Client: The target is the DUF2750 domain-containing protein from Alteromonadaceae, and the starting design is an antibody Fv, with residues numbered sequentially along each chain.

Target sequence: MATAIPTDVETLIENIRIEQFWWDGVQIKIPFHCVYACIPNPVADEWKLINGVKVPLIRVDKYLIPLWDPFHQNMSEMPKLAVVISHHKGNQFGLFAYPADHIDEHIMLSYDEWFETQSSFQ

Starting heavy-chain and light-chain sequences: VH: QVQLQESGPGLVKPSETLSLTCTVSGGSIRYYYWSWVRQPPGKGLEWIGYIYYTGKTNYNPSLKSRLTISVDMSKSQFSLTLSSATAADTAVYYCAREGDNPFLLALDYWGQGTLVTVSS VL: DIVMTQSPLSLPVTPGEPASISCRSSQSVQVSELFIFLAWYLQKPGQSPQLLIYLASFRNSGVPDRFSGSGSGTDFTLKISRVEAEDVGVYYCMQVLDLPLTFGQGTRLEIK

Folding the sequences together gives this model.
Amino acid sequence: MATAIPTDVETLIENIRIEQFWWDGVQIKIPFHCVYACIPNPVADEWKLINGVKVPLIRVDKYLIPLWDPFHQNMSEMPKLAVVISHHKGNQFGLFAYPADHIDEHIMLSYDEWFETQSSFQ
Amino acid sequence: QVQLQESGPGLVKPSETLSLTCTVSGGSIRYYYWSWVRQPPGKGLEWIGYIYYTGKTNYNPSLKSRLTISVDMSKSQFSLTLSSATAADTAVYYCAREGDNPFLLALDYWGQGTLVTVSS
Amino acid sequence: DIVMTQSPLSLPVTPGEPASISCRSSQSVQVSELFIFLAWYLQKPGQSPQLLIYLASFRNSGVPDRFSGSGSGTDFTLKISRVEAEDVGVYYCMQVLDLPLTFGQGTRLEIK
Repeated sequence: MATAIPTDVETLIENIRIEQFWWDGVQIKIPFHCVYACIPNPVADEWKLINGVKVPLIRVDKYLIPLWDPFHQNMSEMPKLAVVISHHKGNQFGLFAYPADHIDEHIMLSYDEWFETQSSFQ
Repeated sequence: QVQLQESGPGLVKPSETLSLTCTVSGGSIRYYYWSWVRQPPGKGLEWIGYIYYTGKTNYNPSLKSRLTISVDMSKSQFSLTLSSATAADTAVYYCAREGDNPFLLALDYWGQGTLVTVSS
Repeated sequence: DIVMTQSPLSLPVTPGEPASISCRSSQSVQVSELFIFLAWYLQKPGQSPQLLIYLASFRNSGVPDRFSGSGSGTDFTLKISRVEAEDVGVYYCMQVLDLPLTFGQGTRLEIK
């Protein structure tokens, strides 16, 4: 599960700010530029079954987006935090959120260190 | 890059069990949904079901009573069995990967497919 | 089950001309402005299906930009701005919102 920096951006960045957060006992690392917002005590506007998974939809700015638990099939309770992830592909833009228990301090990694982290995450 | 490969017998006798395995290479089996899709000769595509990497499944109701999908993480494999085979089960069977987040809920990698013929 | 209906079922096209394929779902596959759970696939002769478009409009990696997807709610369109010989095959739409996941019946694109 990797949130990747576009290749052309990666060749220009020597050090990457990495946001770290915990969910269900696992630490998740996301490049800072992919984090759109962190929402404390998120509130579900509605709940939907998406691909057989029970998913709360939360309102972030003008967008209604899924709060997606990457480890559980279904979410039963709202988390303390929603970490909103932006996705850019060409001219296209999207948002969804991961749940979190808490956020750690960010770290700075070199390009090589970040890729090593991605390799070991399997 | 991820590659998927179907394997199993190409000929199954009526009333016997159709059994297929998909081997995943070049990527992790974790965090993804792993699907089976079939296509009778000359016809369209039918989703059979998926297994999440944790072992939880969802099946097409039309096949659910005869269907089992399983995953073996240590071998990077997932498997399909369809009991009480009939001629209507003759099809090309594909395995496919479904993405691990809401943006990627689509079958992005497919195996080459394997024809299974149910005939006496 | 969500029924996916494609039109036309057969689409002969002169090379270099545009092509357009319609897909209609029996109920909405859209849950928000950003989330439209509709994908497009191409199955070339003798090959497995390959993903072209996801979320109704996002091109998969390696897909030429002459392919574009649009639509919302229940009505979707795949467009090819200039058809090439390699585009021949059967195009399928697929909804990925509700189980069971369902495909359209396919549109056969041919060079005339």

All structures here are computer models, and every effect on binding is a computed estimate from a model's interface score, not a laboratory measurement. With the starting design as the reference, what does heavy-chain Y53L do?

Consultant: The mutation is predicted to be tolerated, with the mutant ranking about level with the reference. Tyr53, in CDR-H2, only grazes target Phe71, and Leu53 has no steady contact at all. Nearby, heavy-chain Tyr52 loses its hydrogen bond to the backbone of target Pro70, while the backbone of heavy-chain Tyr31 gains one to target His72. The likely reason for the flat result is that Tyr53 has little contact to lose. The reference stays as it is.

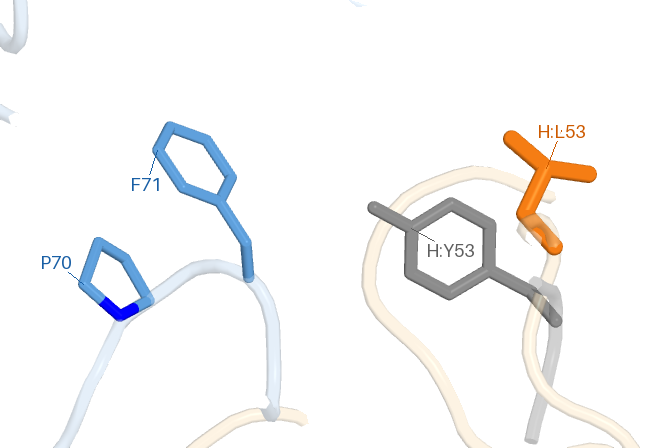
Heavy-chain Y53L beside target Pro70 and Phe71, with the old side chain in gray, the new one in orange and the target's residues in blue. Each close-up shows one of several predicted models, with close polar atoms joined by dashes; the text goes by what most predictions agree on, which may be fewer bonds.

Client: Next is a triple mutant: heavy-chain Y33W + light-chain L99Y + light-chain L101F.

Consultant: It is far less likely to bind, by the model, so the reference is kept. In CDR-H1, Tyr33 packs against target Trp68; Trp33 keeps that contact and adds Asn51 and His72. In CDR-L3, Leu99 rests on target Asn51 and Gly52, but Tyr99 holds no steady contact. Its neighbor Leu101 lightly touches Asn51, and Phe101 packs there more fully. Three larger aromatic side chains may crowd this region, but the trial can't show which mutation does the harm, and the added contacts clearly don't rescue the score.

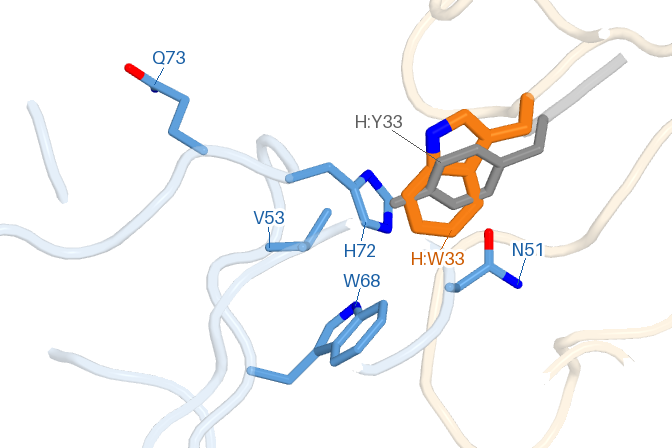
Heavy-chain Y33W near target Asn51, Val53, Trp68, His72 and Gln73.

Client: What about heavy-chain N101D + light-chain L34W + light-chain L99I?

Consultant: No real change: this mutant scores about the same as the reference, which remains in place. In CDR-H3, Asn101 packs on target Phe96, whereas Asp101 only brushes Phe96 and Trp68. In CDR-L1, Leu34 sits against target Tyr63, Gly94 and Leu95; Trp34 keeps all three, adds Phe93 and hydrogen-bonds to that residue's backbone. Ile99 still packs on Asn51 but loses Gly52, and light-chain Ser61 gives up its hydrogen bond to target Lys89. Gains at Trp34 may offset the losses elsewhere, though the mutations are not tested separately.

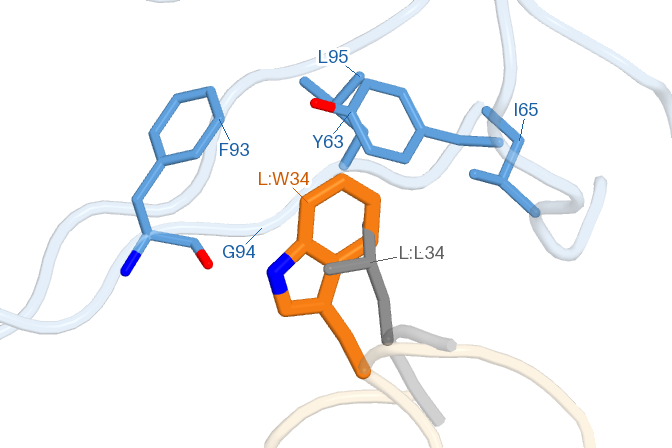
Light-chain L34W with target Tyr63, Ile65, Phe93, Gly94 and Leu95.

Client: Now heavy-chain Y53T + heavy-chain T54R + light-chain R59S.

Consultant: The modelled interaction is essentially unchanged, and the reference stands. Thr53, like Leu53 before it, makes no steady contact. Next to it in CDR-H2, Thr54 barely reaches target Gln73, while Arg54 forms a salt bridge with target Asp24 and packs on Phe71. In CDR-L2, Arg59 lightly touches target Lys89 and Gln92; Ser59 makes a backbone hydrogen bond to Lys89. The opposite charges of Arg54 and Asp24 suit each other, yet the contacts don't explain why this brings no predicted gain.

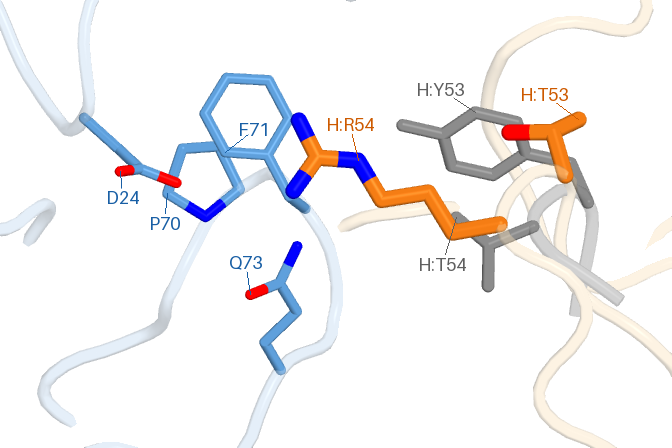
Heavy-chain T54R and Y53T near target Asp24, Pro70, Phe71 and Gln73.

Client: And heavy-chain P102W + light-chain F58S + light-chain S61D?

Consultant: This one ranks worse, and the reference is unchanged. Pro102, in CDR-H3, packs on target Pro66, Trp68 and Phe96; Trp102 merely touches Trp68. Around it, heavy-chain Asn101 loses Phe96 and the backbone of Asp100 loses its hydrogen bond to Trp68. Heavy-chain Tyr52 swaps a hydrogen bond to the backbone of Pro70 for one to the backbone of Phe71. In CDR-L2, Phe58 packs on target Gln92, and Ser58 hydrogen-bonds to it instead. Ser61 hydrogen-bonds to target Lys89, but Asp61 has no steady contact despite its opposite charge. Trp102 may simply be too bulky for its spot, though the blame can't be assigned among the three.

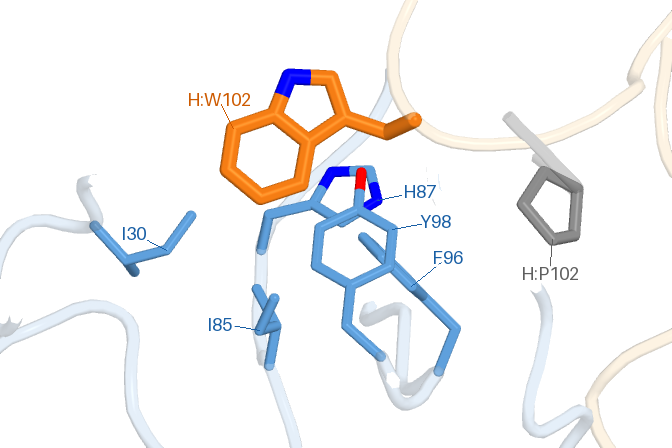
Heavy-chain P102W, with the old binder laid onto the new pose, near target Ile30, Ile85, His87, Phe96 and Tyr98.

Client: Does light-chain V96L matter?

Consultant: Hardly, by the score: the mutant and the reference are on a par, and the reference is retained. Val96, in CDR-L3, barely meets target Asn51, and neither does Leu96 do more. Light-chain Val31 gains packing on target Lys48, and the backbone of light-chain Arg59 gains a hydrogen bond to Lys89. Exchanging one greasy side chain for another at a lightly used position probably changes little.

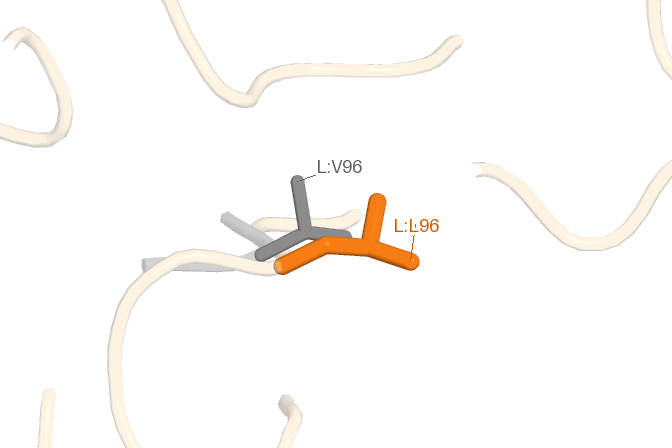
Light-chain V96L, with no target residue close enough to be drawn.

Client: Try heavy-chain Y31V.

Consultant: Predicted to be tolerated, with no meaningful shift in rank and no change of reference. Tyr31, in CDR-H1, packs on target Met1 and Phe71; Val31 loses both and only skims His72. Two backbone hydrogen bonds appear elsewhere, from heavy-chain Asp100 to His72 and from light-chain Arg59 to Lys89. Those may make up for the lost aromatic packing.

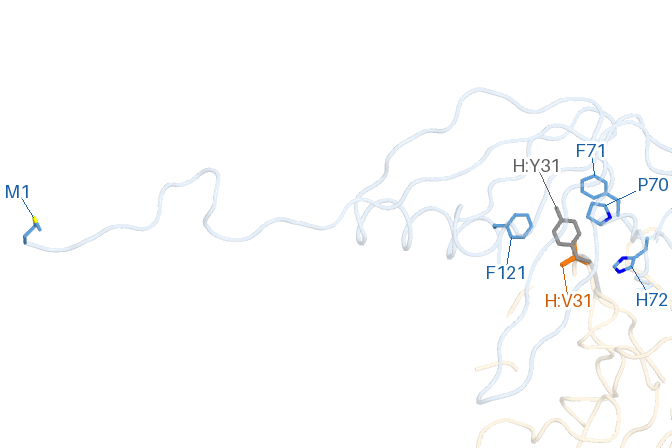
Heavy-chain Y31V near target Met1, Pro70, Phe71, His72 and Phe121.

Client: Then light-chain V31W.

Consultant: It is inferior by the score, so the reference is not replaced. Val31, in CDR-L1, packs on target Ile50 and Leu57. Trp31 keeps both and adds Lys48 and Pro66, while heavy-chain Tyr33 picks up Val53 and the backbone of light-chain Arg59 bonds to Lys89. The cost falls on the neighbors: light-chain Ser32 loses its packing on target Leu64 and its hydrogen bond to that residue's backbone, and light-chain Phe35 loses Leu95. The much larger side chain probably disturbs the residues beside it.

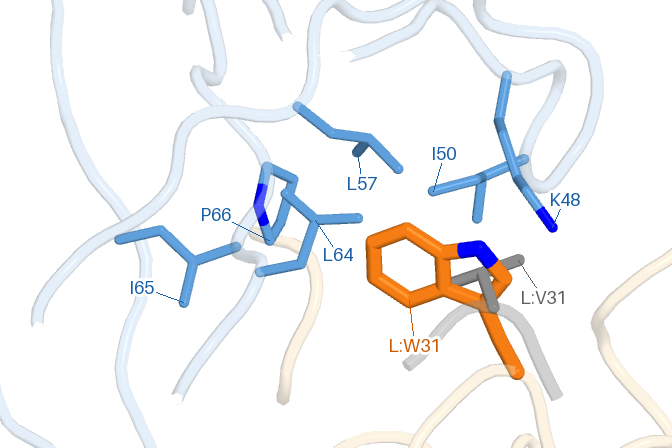
Light-chain V31W with target Lys48, Ile50, Leu57, Leu64, Ile65 and Pro66.

Client: What of heavy-chain Y52N + heavy-chain K56H + light-chain L101S?

Consultant: The model sees little difference, and the reference holds. In CDR-H2, Tyr52 packs on target Gln73 and hydrogen-bonds to the backbone of Pro70; Asn52 has no steady contact. Lys56 also packs on Gln73, while His56 just touches Gly52. In CDR-L3, both Leu101 and Ser101 touch Asn51 only lightly. This edge of the interface seems to carry little of the predicted binding, at least for these changes together.

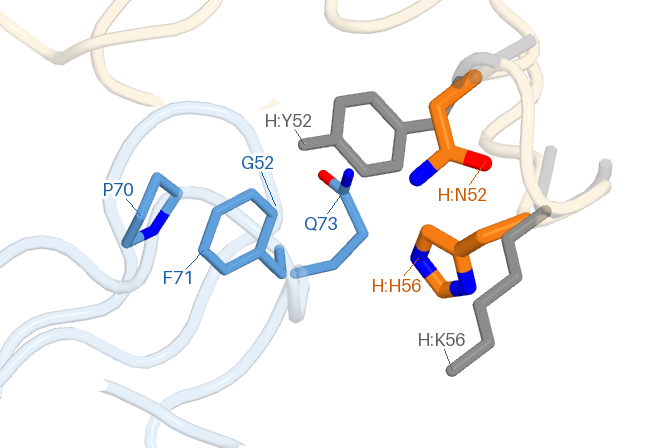
Heavy-chain Y52N and K56H near target Gly52, Pro70, Phe71 and Gln73.

Client: Heavy-chain Y50D?

Consultant: Neither advantageous nor damaging, by prediction; the reference stays put. Tyr50, in CDR-H2, hydrogen-bonds to the backbone of target Asn51, and Asp50 has no steady contact. Heavy-chain Tyr52 moves its hydrogen bond from the backbone of Pro70 to that of Phe71, and light-chain Phe35 gains packing on Phe96. These adjustments may compensate for the shorter, charged side chain.

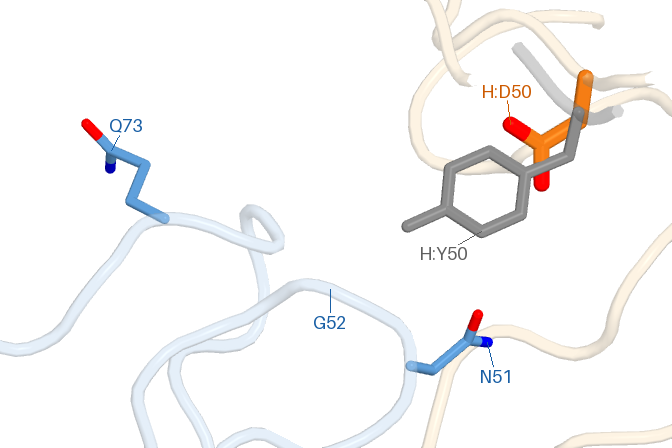
Heavy-chain Y50D near target Asn51, Gly52 and Gln73.

Client: How does light-chain F37Y fare?

Consultant: It matches the reference in the ranking and does not displace it. Phe37, in CDR-L1, packs on target Ile50, and Tyr37 does the same. Both are aromatic and similar in size, which probably accounts for the result.

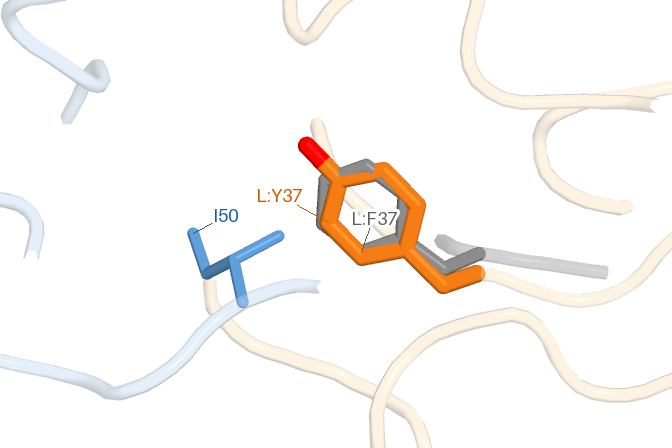
Light-chain F37Y beside target Ile50.

Client: Light-chain F35N?

Consultant: This mutation is predicted to be advantageous: the mutant ranks better and becomes the new reference. Phe35, in CDR-L1, packs on target Pro66 and Leu95; Asn35 keeps only Pro66. Meanwhile heavy-chain Phe103 gains packing on target Ile85 and Ser86, and light-chain Leu34 gains Phe93. Light-chain Ser61 loses its hydrogen bond to Lys89. The smaller side chain may leave its neighbors room to settle more closely.

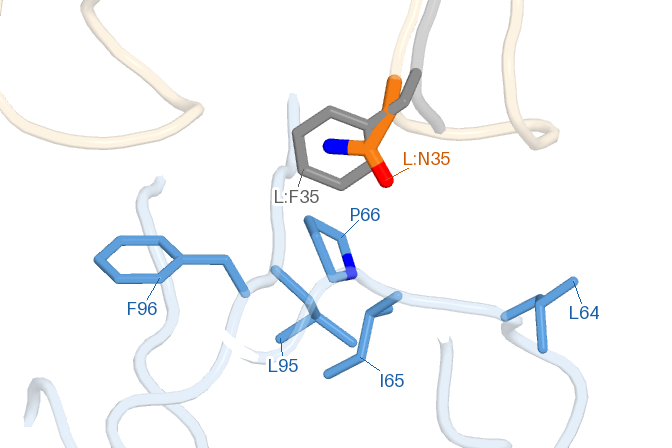
Light-chain F35N near target Leu64, Ile65, Pro66, Leu95 and Phe96.

Client: On the reference with Asn35, consider heavy-chain N58S + light-chain S61N + light-chain L99N.

Consultant: The modelled interaction gets weaker, so the Asn35 design remains the reference. At heavy-chain position 58, in CDR-H2, neither Asn nor Ser has a steady contact. In CDR-L2, Ser61 barely touches Lys89, whereas Asn61 hydrogen-bonds to it. In CDR-L3, Leu99 packs on Asn51 and Gly52, but Asn99 only brushes them. Heavy-chain Lys56 gains a hydrogen bond to the backbone of His72, and heavy-chain Tyr31 loses Phe71. Losing the greasy side chain at 99 is a plausible cause, not an isolated one.

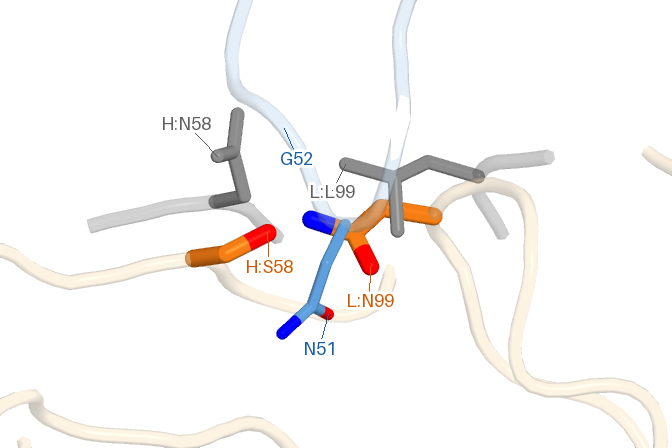
Light-chain L99N and heavy-chain N58S near target Asn51 and Gly52.

Client: And heavy-chain Y33L + heavy-chain K56S + heavy-chain P102I, again on the Asn35 design?

Consultant: The triple mutant is superior by the score and takes over as the reference. Tyr33 lightly touches target Asn51, Val53 and Trp68, while Leu33 packs on His72. Lys56 barely meets Asn74, and Ser56 has no steady contact. Pro102 packs on Pro66, Trp68 and Phe96; Ile102 keeps only Phe96. Heavy-chain Tyr50 gains a hydrogen bond to His72, light-chain Tyr54 packs on His87, and the backbone of heavy-chain Asp100 loses its bond to Trp68. Compact, greasy side chains at 33 and 102 may suit this surface, but the three mutations share the credit.

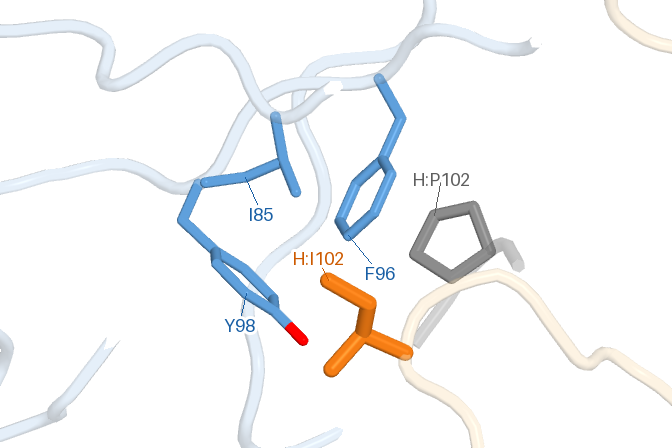
Heavy-chain P102I, with the old binder laid onto the new pose, near target Ile85, Phe96 and Tyr98.

Client: Which design is best overall?

Consultant: The last one, carrying light-chain F35N + heavy-chain Y33L + heavy-chain K56S + heavy-chain P102I. It ranks far better than the starting design, by the model.

Final heavy-chain and light-chain sequences: VH: QVQLQESGPGLVKPSETLSLTCTVSGGSIRYYLWSWVRQPPGKGLEWIGYIYYTGSTNYNPSLKSRLTISVDMSKSQFSLTLSSATAADTAVYYCAREGDNIFLLALDYWGQGTLVTVSS VL: DIVMTQSPLSLPVTPGEPASISCRSSQSVQVSELNIFLAWYLQKPGQSPQLLIYLASFRNSGVPDRFSGSGSGTDFTLKISRVEAEDVGVYYCMQVLDLPLTFGQGTRLEIK

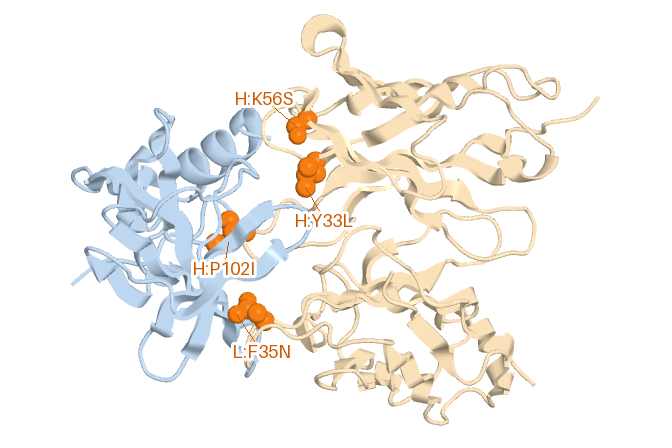
The whole final complex, with the target in pale blue, the binder in pale orange and the side chains that differ from the start as orange spheres.

Client: So what does this target want from a binder?

Consultant: The predictions favor a greasy core with polar contacts around it. In the final model, heavy-chain Phe103 packs on target Ser86, His87, Gly94, Leu95 and Phe96, and light-chain Leu34 covers Tyr63, Phe93, Gly94 and Leu95. Phe103 is never varied, so its importance is inferred from contacts alone.

Size matters around that core. Light-chain 35 favors the small, polar Asn over Phe, and light-chain 31 favors Val over Trp; both are tested singly. Heavy-chain 33 and 102 appear to favor Leu and Ile and to disfavor Trp, but only in combined mutants. Light-chain 99 looks best with a compact, greasy residue: Ile is tolerated in its combination, while the sets containing Tyr or Asn rank worse.

Other positions are more forgiving. Single changes at heavy-chain 31, 50 and 53 and light-chain 37 and 96 leave the ranking about level. At the light-chain edge, Ser57, Phe58 and Arg59 contact Lys89 or Gln92 in the final model, and the mutant that loses Phe58 ranks worse, though alongside other changes. What to avoid, then, is bulk that disturbs neighboring contacts, and the assumption that an added contact, even a salt bridge, must improve predicted binding.